# Mutating an antibody Fv against a DUF302 protein

The target was a DUF302 domain-containing protein from Thermoprotei.

Target sequence: MNIKRCKLDIEECIQTIKSRITSNGAKIFAEIDHSKNAKDVGLSLGEDRVIIFGNPAAGTILMQIDRKISYDLPLRIAIWKDDNNNTFVEYKMPSEIAKEYGINHNILKKMDEFMNIILEGILE

Starting Fv, numbered sequentially along each chain: VH: QITLKESGPTLVKPTQTLTLTCTVSGFSLTSRDVHWIRQPPGKALEWLGVIRRKGEKFYNAAFMSRLTITKDNSKNQVVLTMNNMDPVDTATYYCARALGPFGPLQYWGQGTLVTVSS VL: DIQMTQSPSSLSASVGDRVTITCKASQDIEFQVAWYQQKPGKAPKLLIYDASKRMTGVPDRFSGSGYGTDFTFTISSLQPEDIATYFCQQSYSDVLTFGQGTKLEIK

In silico complex, binder last:
Amino acid sequence: MNIKRCKLDIEECIQTIKSRITSNGAKIFAEIDHSKNAKDVGLSLGEDRVIIFGNPAAGTILMQIDRKISYDLPLRIAIWKDDNNNTFVEYKMPSEIAKEYGINHNILKKMDEFMNIILEGILE
Amino acid sequence: QITLKESGPTLVKPTQTLTLTCTVSGFSLTSRDVHWIRQPPGKALEWLGVIRRKGEKFYNAAFMSRLTITKDNSKNQVVLTMNNMDPVDTATYYCARALGPFGPLQYWGQGTLVTVSS
Amino acid sequence: DIQMTQSPSSLSASVGDRVTITCKASQDIEFQVAWYQQKPGKAPKLLIYDASKRMTGVPDRFSGSGYGTDFTFTISSLQPEDIATYFCQQSYSDVLTFGQGTKLEIK
């Protein structure tokens, strides 16, 4: 599990990550706005966004090896503010996830490099 | 707008060293890999090599002994150097930007024809 | 190096025809194949990546399929502007290789 401070304001951080995901040939499957969901039930939460994304072909290879990894795919990044108005990015590397299932496949090198690309230069 | 443009000599004599520069715009060389490819007139594409965003290099084994790829991230330039040119090296030379780590070449330069003759 | 054997080397078809081009890899490359279109005097243009994924703006008549060693590129209904040479390319290895190309002409 990795938690790093983002150098950018939260909305810019979210949009930069989303843009990099799609411009590097991957798909955004879902975006969950936890702050909006909290507001909808009358509760307060600072900005908190989860982006669910990946390359379906790469993910399928991993799930064909061990179907149980389906629980932890597609990949996720959470971007949230703390009480001091700092922006954080929280994620697991694909190789970290796969290790929990005993999976070791060459595609993980490329998936890890993808994570490095989308986060390049925006984290402290 | 993302662009790549090849520049350098269009005529080289046998045994001389070719130096080509790929100047990029609209993206950072720290964020994408850049490849060199050539195409002899009327023939197939030949991949020459790549310089990764972090500086790692891979070369086609057939050219490895005389090929060097370097870059200057601050100048937006990727440089191909090819020693001991021969008439069979006459080709259009392209630089191209990779889409991402799964490797397809998304954007190509227009190419430059390099003729090797005495 | 991974060899990509493309067939046919040339092909002639009529407007409206279904066109099929194949590539065979010398080893299992999973999904990591791309297809390019190259018109005379121009740089190649990426059409398909990850075996089957169309680039944005590429018409629906272009498709790709395959996994492992055998890959297919299809034009469902040939148009006049599709006259070009088509190349497959593997990116499974750090060393990329292209197929030899298929020159497509209109009858």
């Amino acid at each position: 599990m990795n938690i790093k401070r983002c150098k950018l304001d939260i909305e810019e951080c979210i949009q930069t990550i989303k843009s990099r995901i799609t411009s590097n040939g991957a798909k955004i499957f879902a975006e969950i706005d936890h702050s909006k969901n909290a507001k909808d039930v009358g509760l307060s939460l600072g900005e908190d966004r989860v982006i669910i994304f990946g390359n379906p072909a790469a993910g399928t290879i991993l799930m064909q090896i061990d179907r149980k990894i389906s629980y932890d795919l597609p990949l996720r990044i959470a971007i949230w503010k703390d009480d001091n108005n700092n922006t954080f990015v929280e994620y697991k590397m694909p190789s970290e996830i796969a290790k929990e299932y005993g999976i070791n496949h060459n595609i993980l090198k490329k998936m890890d490099e993808f994570m490095n690309i989308i986060l390049e230069g925006i984290l402290e | 707008q993302i662009t790549l443009k090849e520049s350098g000599p269009t005529l080289v004599k046998p045994t001389q060293t070719l130096t080509l520069t790929c100047t990029v715009s609209g993206f950072s060389l720290t964020s994408r890999d850049v490849h060199w490819i050539r195409q002899p007139p009327g023939k197939a594409l030949e991949w020459l090599g790549v310089i990764r965003r972090k500086g790692e290099k891979f070369y086609n084994a057939a050219f490895m002994s005389r090929l060097t790829i370097t870059k200057d991230n601050s100048k937006n330039q990727v440089v191909l150097t090819m020693n001991n040119m021969d008439p069979v090296d006459t080709a259009t030379y392209y630089c191209a930007r990779a889409l991402g780590p799964f490797g397809p070449l998304q954007y190509w330069g227009q190419g430059t024809l390099v003729t090797v003759s005495s | 190096d991974i060899q990509m054997t493309q067939s046919p080397s040339s092909l002639s078809a009529s407007v409206g025809d279904r066109v099929t081009i194949t590539c065979k890899a010398s080893q299992d490359i999973e999904f990591q194949v791309a297809w390019y279109q190259q018109k005379p005097g121009k740089a190649p243009k990426l059409l398909i990546y990850d075996a089957s994924k169309r680039m944005t703006g590429v018409p629906d008549r272009f498709s790709g399929s395959g996994y492992g060693t055998d890959f297919t590129f299809t034009i469902s209904s040939l148009q006049p502007e599709d006259i070009a040479t088509y190349f497959c390319q593997q990116s499974y290895s750090d060393v990329l290789t292209f197929g030899q190309g298929t020159k497509l002409e209109i009858k």

All structures and binding effects were computed rather than measured, and they may be mistaken.

## The loops around target K110 and E113

The first candidate carried VH F102D, in CDR-H3, where the phenylalanine had rested against target I107 and K110. The mutation yielded a binder predicted to grip the target far less firmly than the starting Fv, which remained the working design. No reliable bound structure emerged. A short, charged aspartate was probably a poor substitute for a ring covering an isoleucine and the hydrocarbon stem of a lysine.

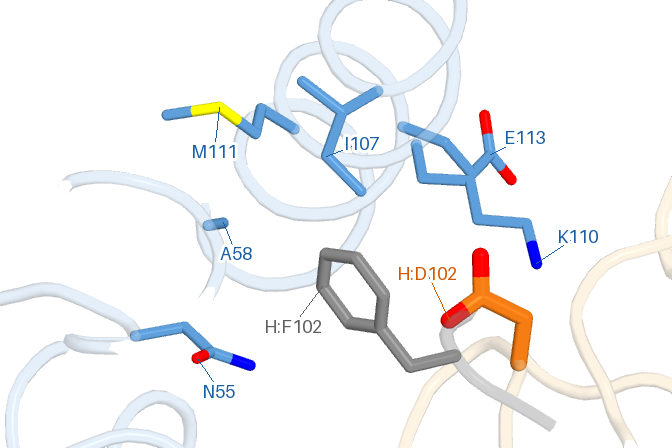
VH F102D laid onto the earlier design's pose, with the old side chain in gray, the new one in orange, and target residues including I107 and K110 in blue. In every panel, a dashed line is a polar contact in that particular model; a bond that most other predictions lack is treated as absent in the text.

VL Q32E changed a CDR-L1 glutamine that hydrogen-bonded to target K110. Here the mutation kept predicted binding about steady and was not carried forward. The glutamate lay against K110 and formed a salt bridge with it. Elsewhere, hydrogen bonds appeared from VH R32 and the VL Y92 backbone, while VL F31 lost its packing with target I107 and VL Y49 with target G25. These gains and losses may have cancelled.

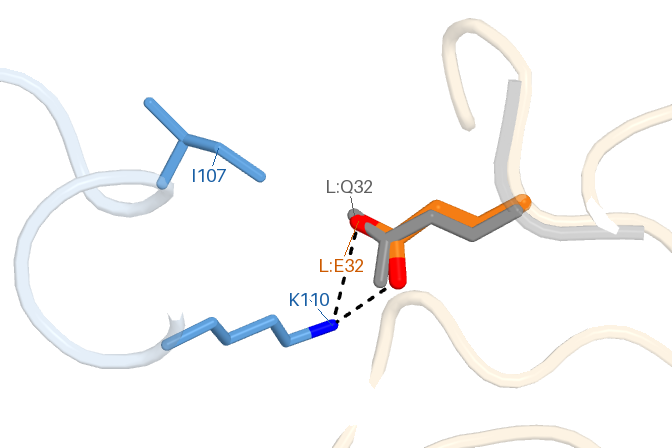
VL Q32E beside target I107 and K110.

The next candidate paired VH R53Q with VL D94G. The CDR-H2 arginine had formed salt bridges with target E113 and E120 and leaned on I117, whereas the CDR-L3 aspartate had no lasting contact. The variant's predicted affinity was far lower than that of the working design, and both mutations were dropped. The complex could not be placed with confidence. Losing the salt bridges was the likeliest cause, although neither mutation was tested alone.

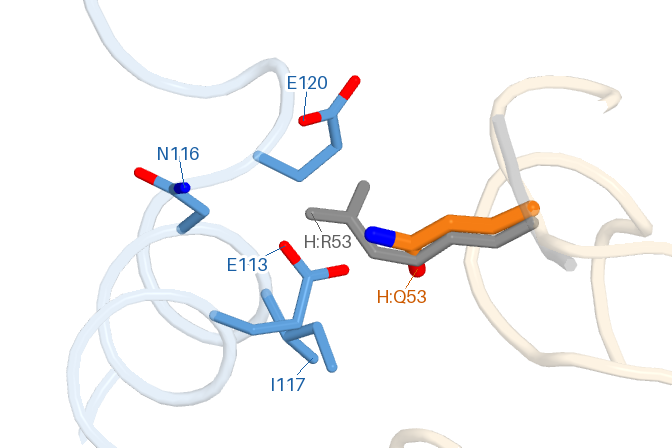
VH R53Q laid onto the earlier design's pose, with target E113, N116, I117 and E120.

VH P101I was examined next, at a CDR-H3 proline nestled among target K110, E113, F114 and I117. Predicted binding was greatly diminished by it, and the proline stayed. The bound arrangement was uncertain, but a branched side chain may have fitted this stretch of helix less well than the compact ring.

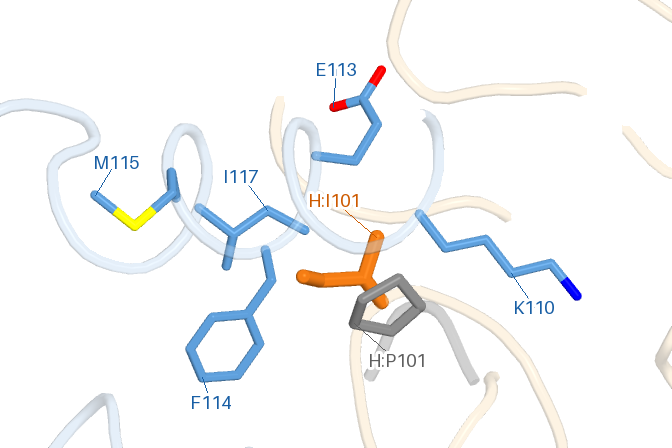
VH P101I among target K110, E113, F114, M115 and I117.

VH P101Q put a polar side chain in place of the same helix-facing proline. Computed affinity stood far below that of the working design, so this mutation was also set aside. Again there was no dependable pose. With both a hydrophobic and a polar replacement faring badly, proline's own shape or its restraint on the backbone probably mattered.

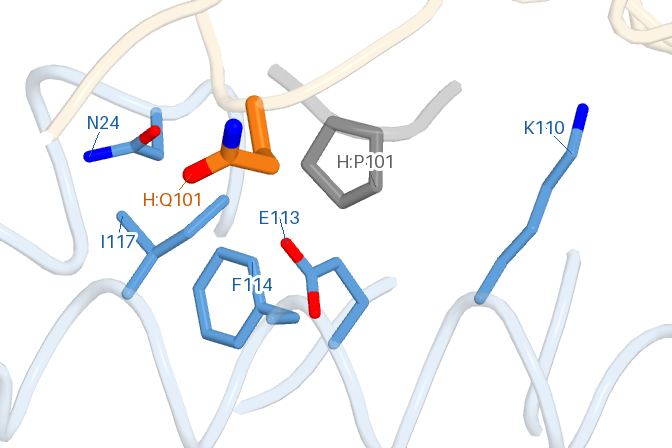
VH P101Q laid onto the earlier design's pose, with target N24, K110, E113, F114 and I117.

## The surface around target G25

VL K53R altered a CDR-L2 lysine that only grazed target G25 and P56. The prediction was that, were the binder to take on this mutation, binding would improve, and it entered the working design. The arginine hydrogen-bonded to the backbone of G25. It kept the positive charge, and its longer reach and additional donor groups plausibly gave access to a carbonyl that lysine had not engaged.

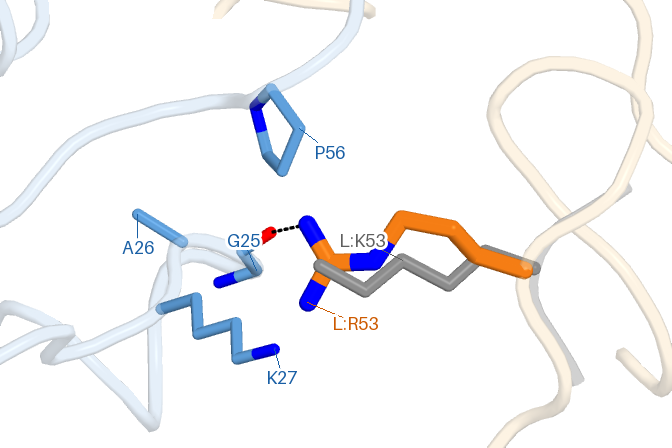
VL K53R near target G25, A26, K27 and P56.

VH S31W enlarged a CDR-H1 serine that had brushed target I117. It yielded a binder expected to hold the target about as firmly as the working design, and it was not kept. The tryptophan lay against target R20 and E120, and VH R53 gained packing with target E113. However, VL Q32 lost packing with target K110, and VL Y49 lost its hydrogen bond to target G25. The larger side chain apparently traded some contacts for others.

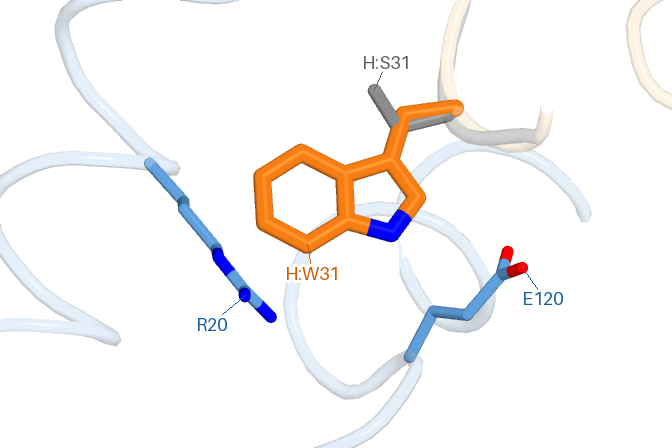
VH S31W with target R20 and E120.

VL Y49L replaced a framework tyrosine that both covered target G25 and hydrogen-bonded to its backbone. Here the mutation sharply lowered predicted binding and was rejected. No trustworthy pose was obtained. Glycine leaves the backbone exposed, which likely suited a flat ring bearing a hydroxyl, and leucine offered neither feature.

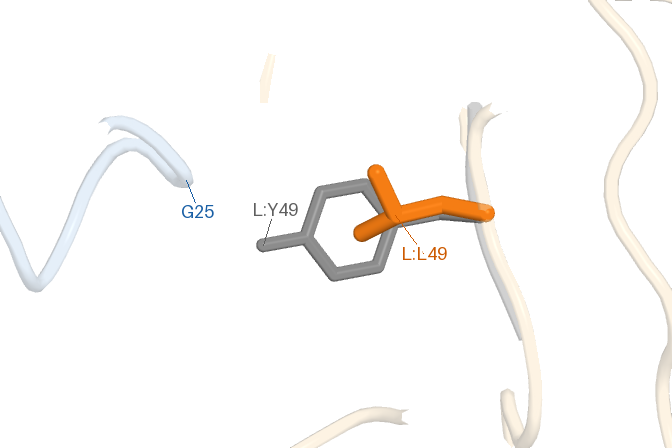
VL Y49L laid onto the earlier design's pose, beside target G25.

VH L99G removed a CDR-H3 side chain that sat against target N24 and G25. The variant's modelled affinity was lower than that of the working design, so leucine was retained. The glycine only skimmed target S23 and N24, VH R53 lost its packing with target I117, and the VL Y49 hydrogen bond disappeared. Glycine probably left a gap and may also have loosened the loop.

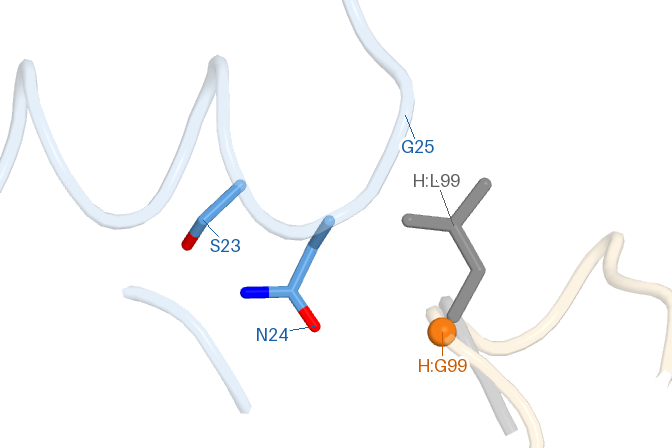
VH L99G near target S23, N24 and G25.

## CDR-H3 and CDR-L3

VH P104A was then examined, at a CDR-H3 proline with no consistent target contact. Predicted binding was greatly enhanced by it, and it joined VL K53R in the working design. The alanine made no consistent contact either, and packing was lost between VH R53 and target I117 and between VL Q32 and target K110. The contacts therefore did not explain the gain. One possibility was that removing proline let the loop adopt its binding shape with less strain.

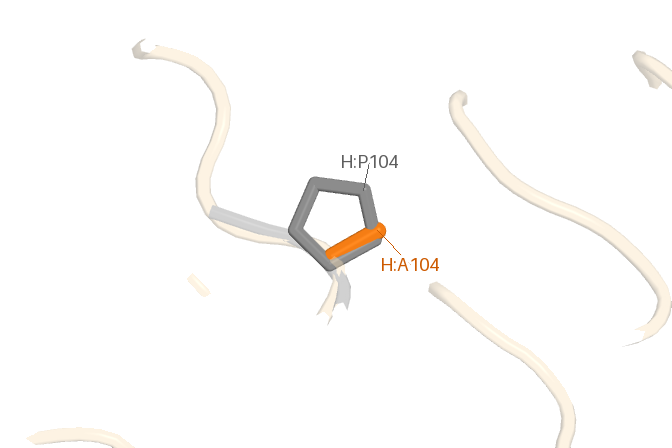
VH P104A, with no target residue close enough to be drawn.

VH Q106D and VL L96W came together, at CDR-H3 and CDR-L3 positions that had no steady hold on the target. Predicted affinity after the pair stood above that of the working design, and both were carried forward. The aspartate just reached target S23, while the tryptophan made no lasting contact. VH R32 gained hydrogen bonds to the side chain and backbone of S23, and VH R53 again leaned on target I117. The benefit may have come from repositioned loops, but neither mutation could be credited separately.

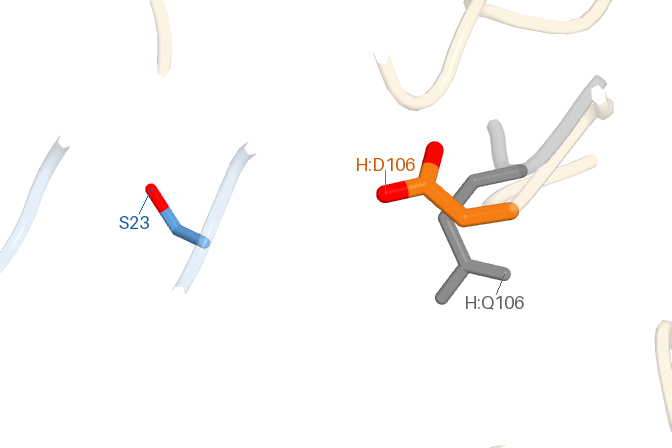
VH Q106D beside target S23.

VH A104S added a hydroxyl to the recently introduced alanine, which lay clear of the target. Were the binder to adopt it, the expected result would be essentially no change in binding, so alanine stayed. Serine likewise had no steady contact. The similarity of these two small residues suggested that the earlier gain owed more to losing proline than to anything unique to alanine.

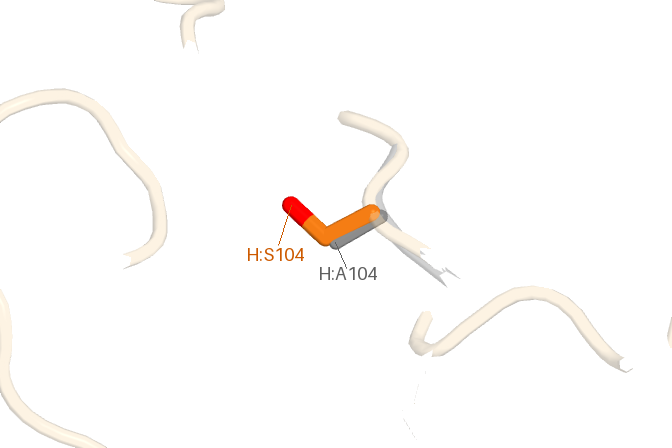
VH A104S, with no target residue near enough to appear.

## The VL contacts and CDR-H1

VL Y49L was tried again in the updated working design, where the tyrosine still lay on target G25 and bonded to its backbone. It yielded a binder predicted to grip less firmly and was not adopted. The leucine had no stable target contact. The penalty was smaller than before, perhaps because the intervening mutations helped the rest of the interface tolerate the loss.

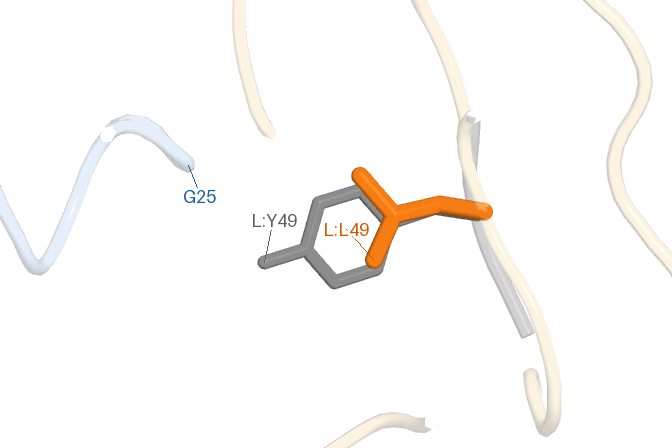
VL Y49L next to target G25.

VL I29V trimmed a CDR-L1 isoleucine that made no regular contact with the target. Here the mutation left computed binding roughly steady, and the working design was unchanged. Valine also stayed out of contact, and as a similar branched hydrophobic residue it probably supported the loop in much the same way.

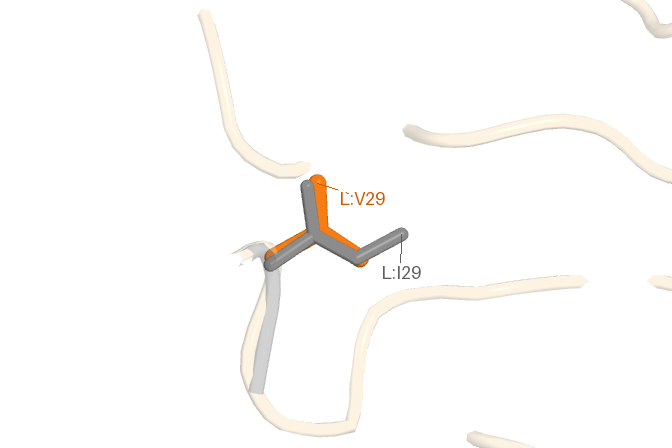
VL I29V, with no target residue within drawing range.

VL Q32E also returned, again replacing the glutamine that hydrogen-bonded to target K110. The variant's predicted affinity seemed about the same as that of the working design, and glutamine was kept. Glutamate once more lay along K110 and formed a salt bridge. The cost of stripping water from the charged groups may have offset their attraction in both backgrounds.

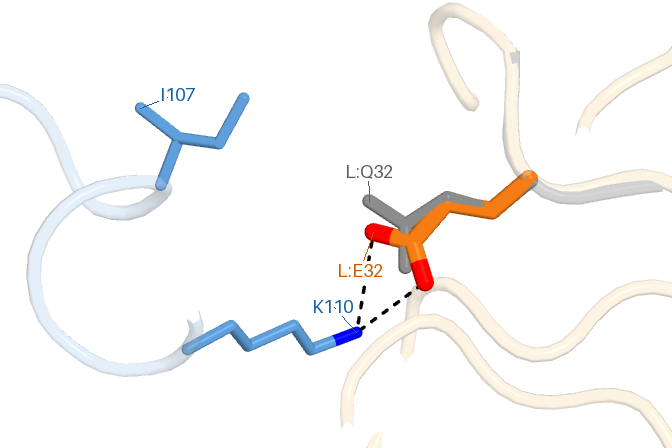
VL Q32E with target I107 and K110.

VH S31Y and VL D50G were examined together. The serine had lightly touched target I117, and the CDR-L2 aspartate had hydrogen-bonded to target N55. Modelled binding was diminished by the pair, and neither was retained. The tyrosine rested on target R20 and I117 and bonded to N24, while the glycine had no steady contact. The VH P101 backbone gained a bond to target K110, but VH R32 and VL Y49 lost hydrogen bonds, and VH F102 lost its packing with target A58. Since tryptophan had been tolerated at VH position 31, VL D50G was the more plausible cause, though it was never isolated.

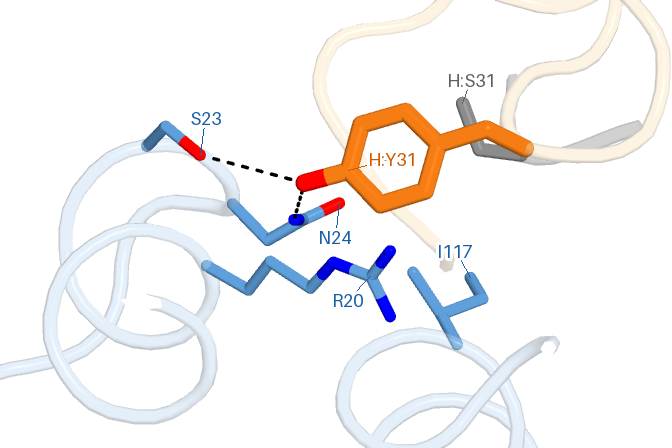
VH S31Y among target R20, S23, N24 and I117.

VL S91R changed a CDR-L3 serine whose backbone hydrogen-bonded to target K110. Predicted affinity after the mutation stood far below that of the working design, and it was discarded. The backbone bond survived, but the arginine brought a positive charge close to the lysine. The VL Y92 backbone lost its bond to K110 and VH R32 lost one to target S23, although VH F102 gained packing with target F114. Charge repulsion, perhaps with crowding, was the likely cause.

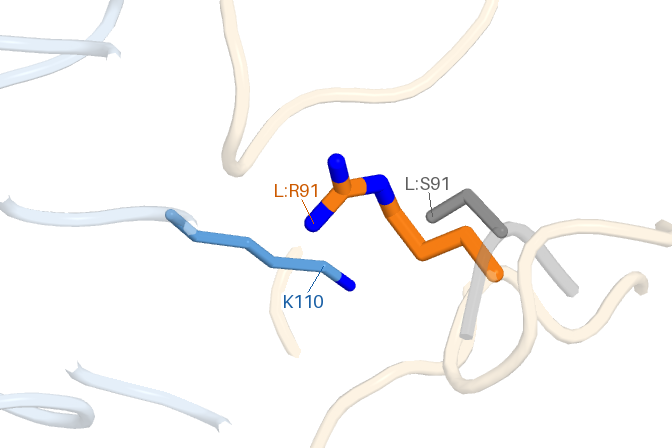
VL S91R beside target K110.

## The interface as a whole

The best design carried VH P104A, VH Q106D, VL K53R and VL L96W. It was predicted to bind far better than the starting Fv, and its interface was modelled with confidence.

Its sequence: VH: QITLKESGPTLVKPTQTLTLTCTVSGFSLTSRDVHWIRQPPGKALEWLGVIRRKGEKFYNAAFMSRLTITKDNSKNQVVLTMNNMDPVDTATYYCARALGPFGALDYWGQGTLVTVSS VL: DIQMTQSPSSLSASVGDRVTITCKASQDIEFQVAWYQQKPGKAPKLLIYDASRRMTGVPDRFSGSGYGTDFTFTISSLQPEDIATYFCQQSYSDVWTFGQGTKLEIK

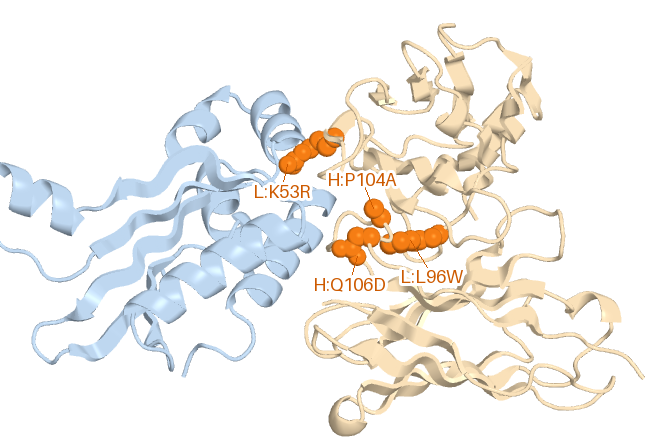
The final complex, with the target in pale blue, the binder in pale orange and the side chains that differ from the start as orange spheres.

Along the target helix spanning I107 to I117, the predictions favored a compact proline at VH 101 and a hydrophobic ring at VH 102. They probably also favored arginine at VH 53, opposite target E113 and E120. Target K110 was served by VL Q32 and the backbones of VL S91 and Y92. An acid at VL 32 brought no clear gain, and a positive charge at VL 91 was best avoided. VL E30 and F31 contacted the patch around target I61 but were not tested.

Around target S23 to G25, the predictions favored leucine at VH 99, tyrosine at VL 49 and arginine at VL 53, which covered the surface or bonded to its backbone, with VH R32 adding further hydrogen bonds. The bond from VL D50 to target N55 seemed worth preserving, whereas extra bulk at VH 31 showed no benefit. Away from the main contacts, the predictions favored alanine or serine over proline at VH 104, and VH D106 together with VL W96.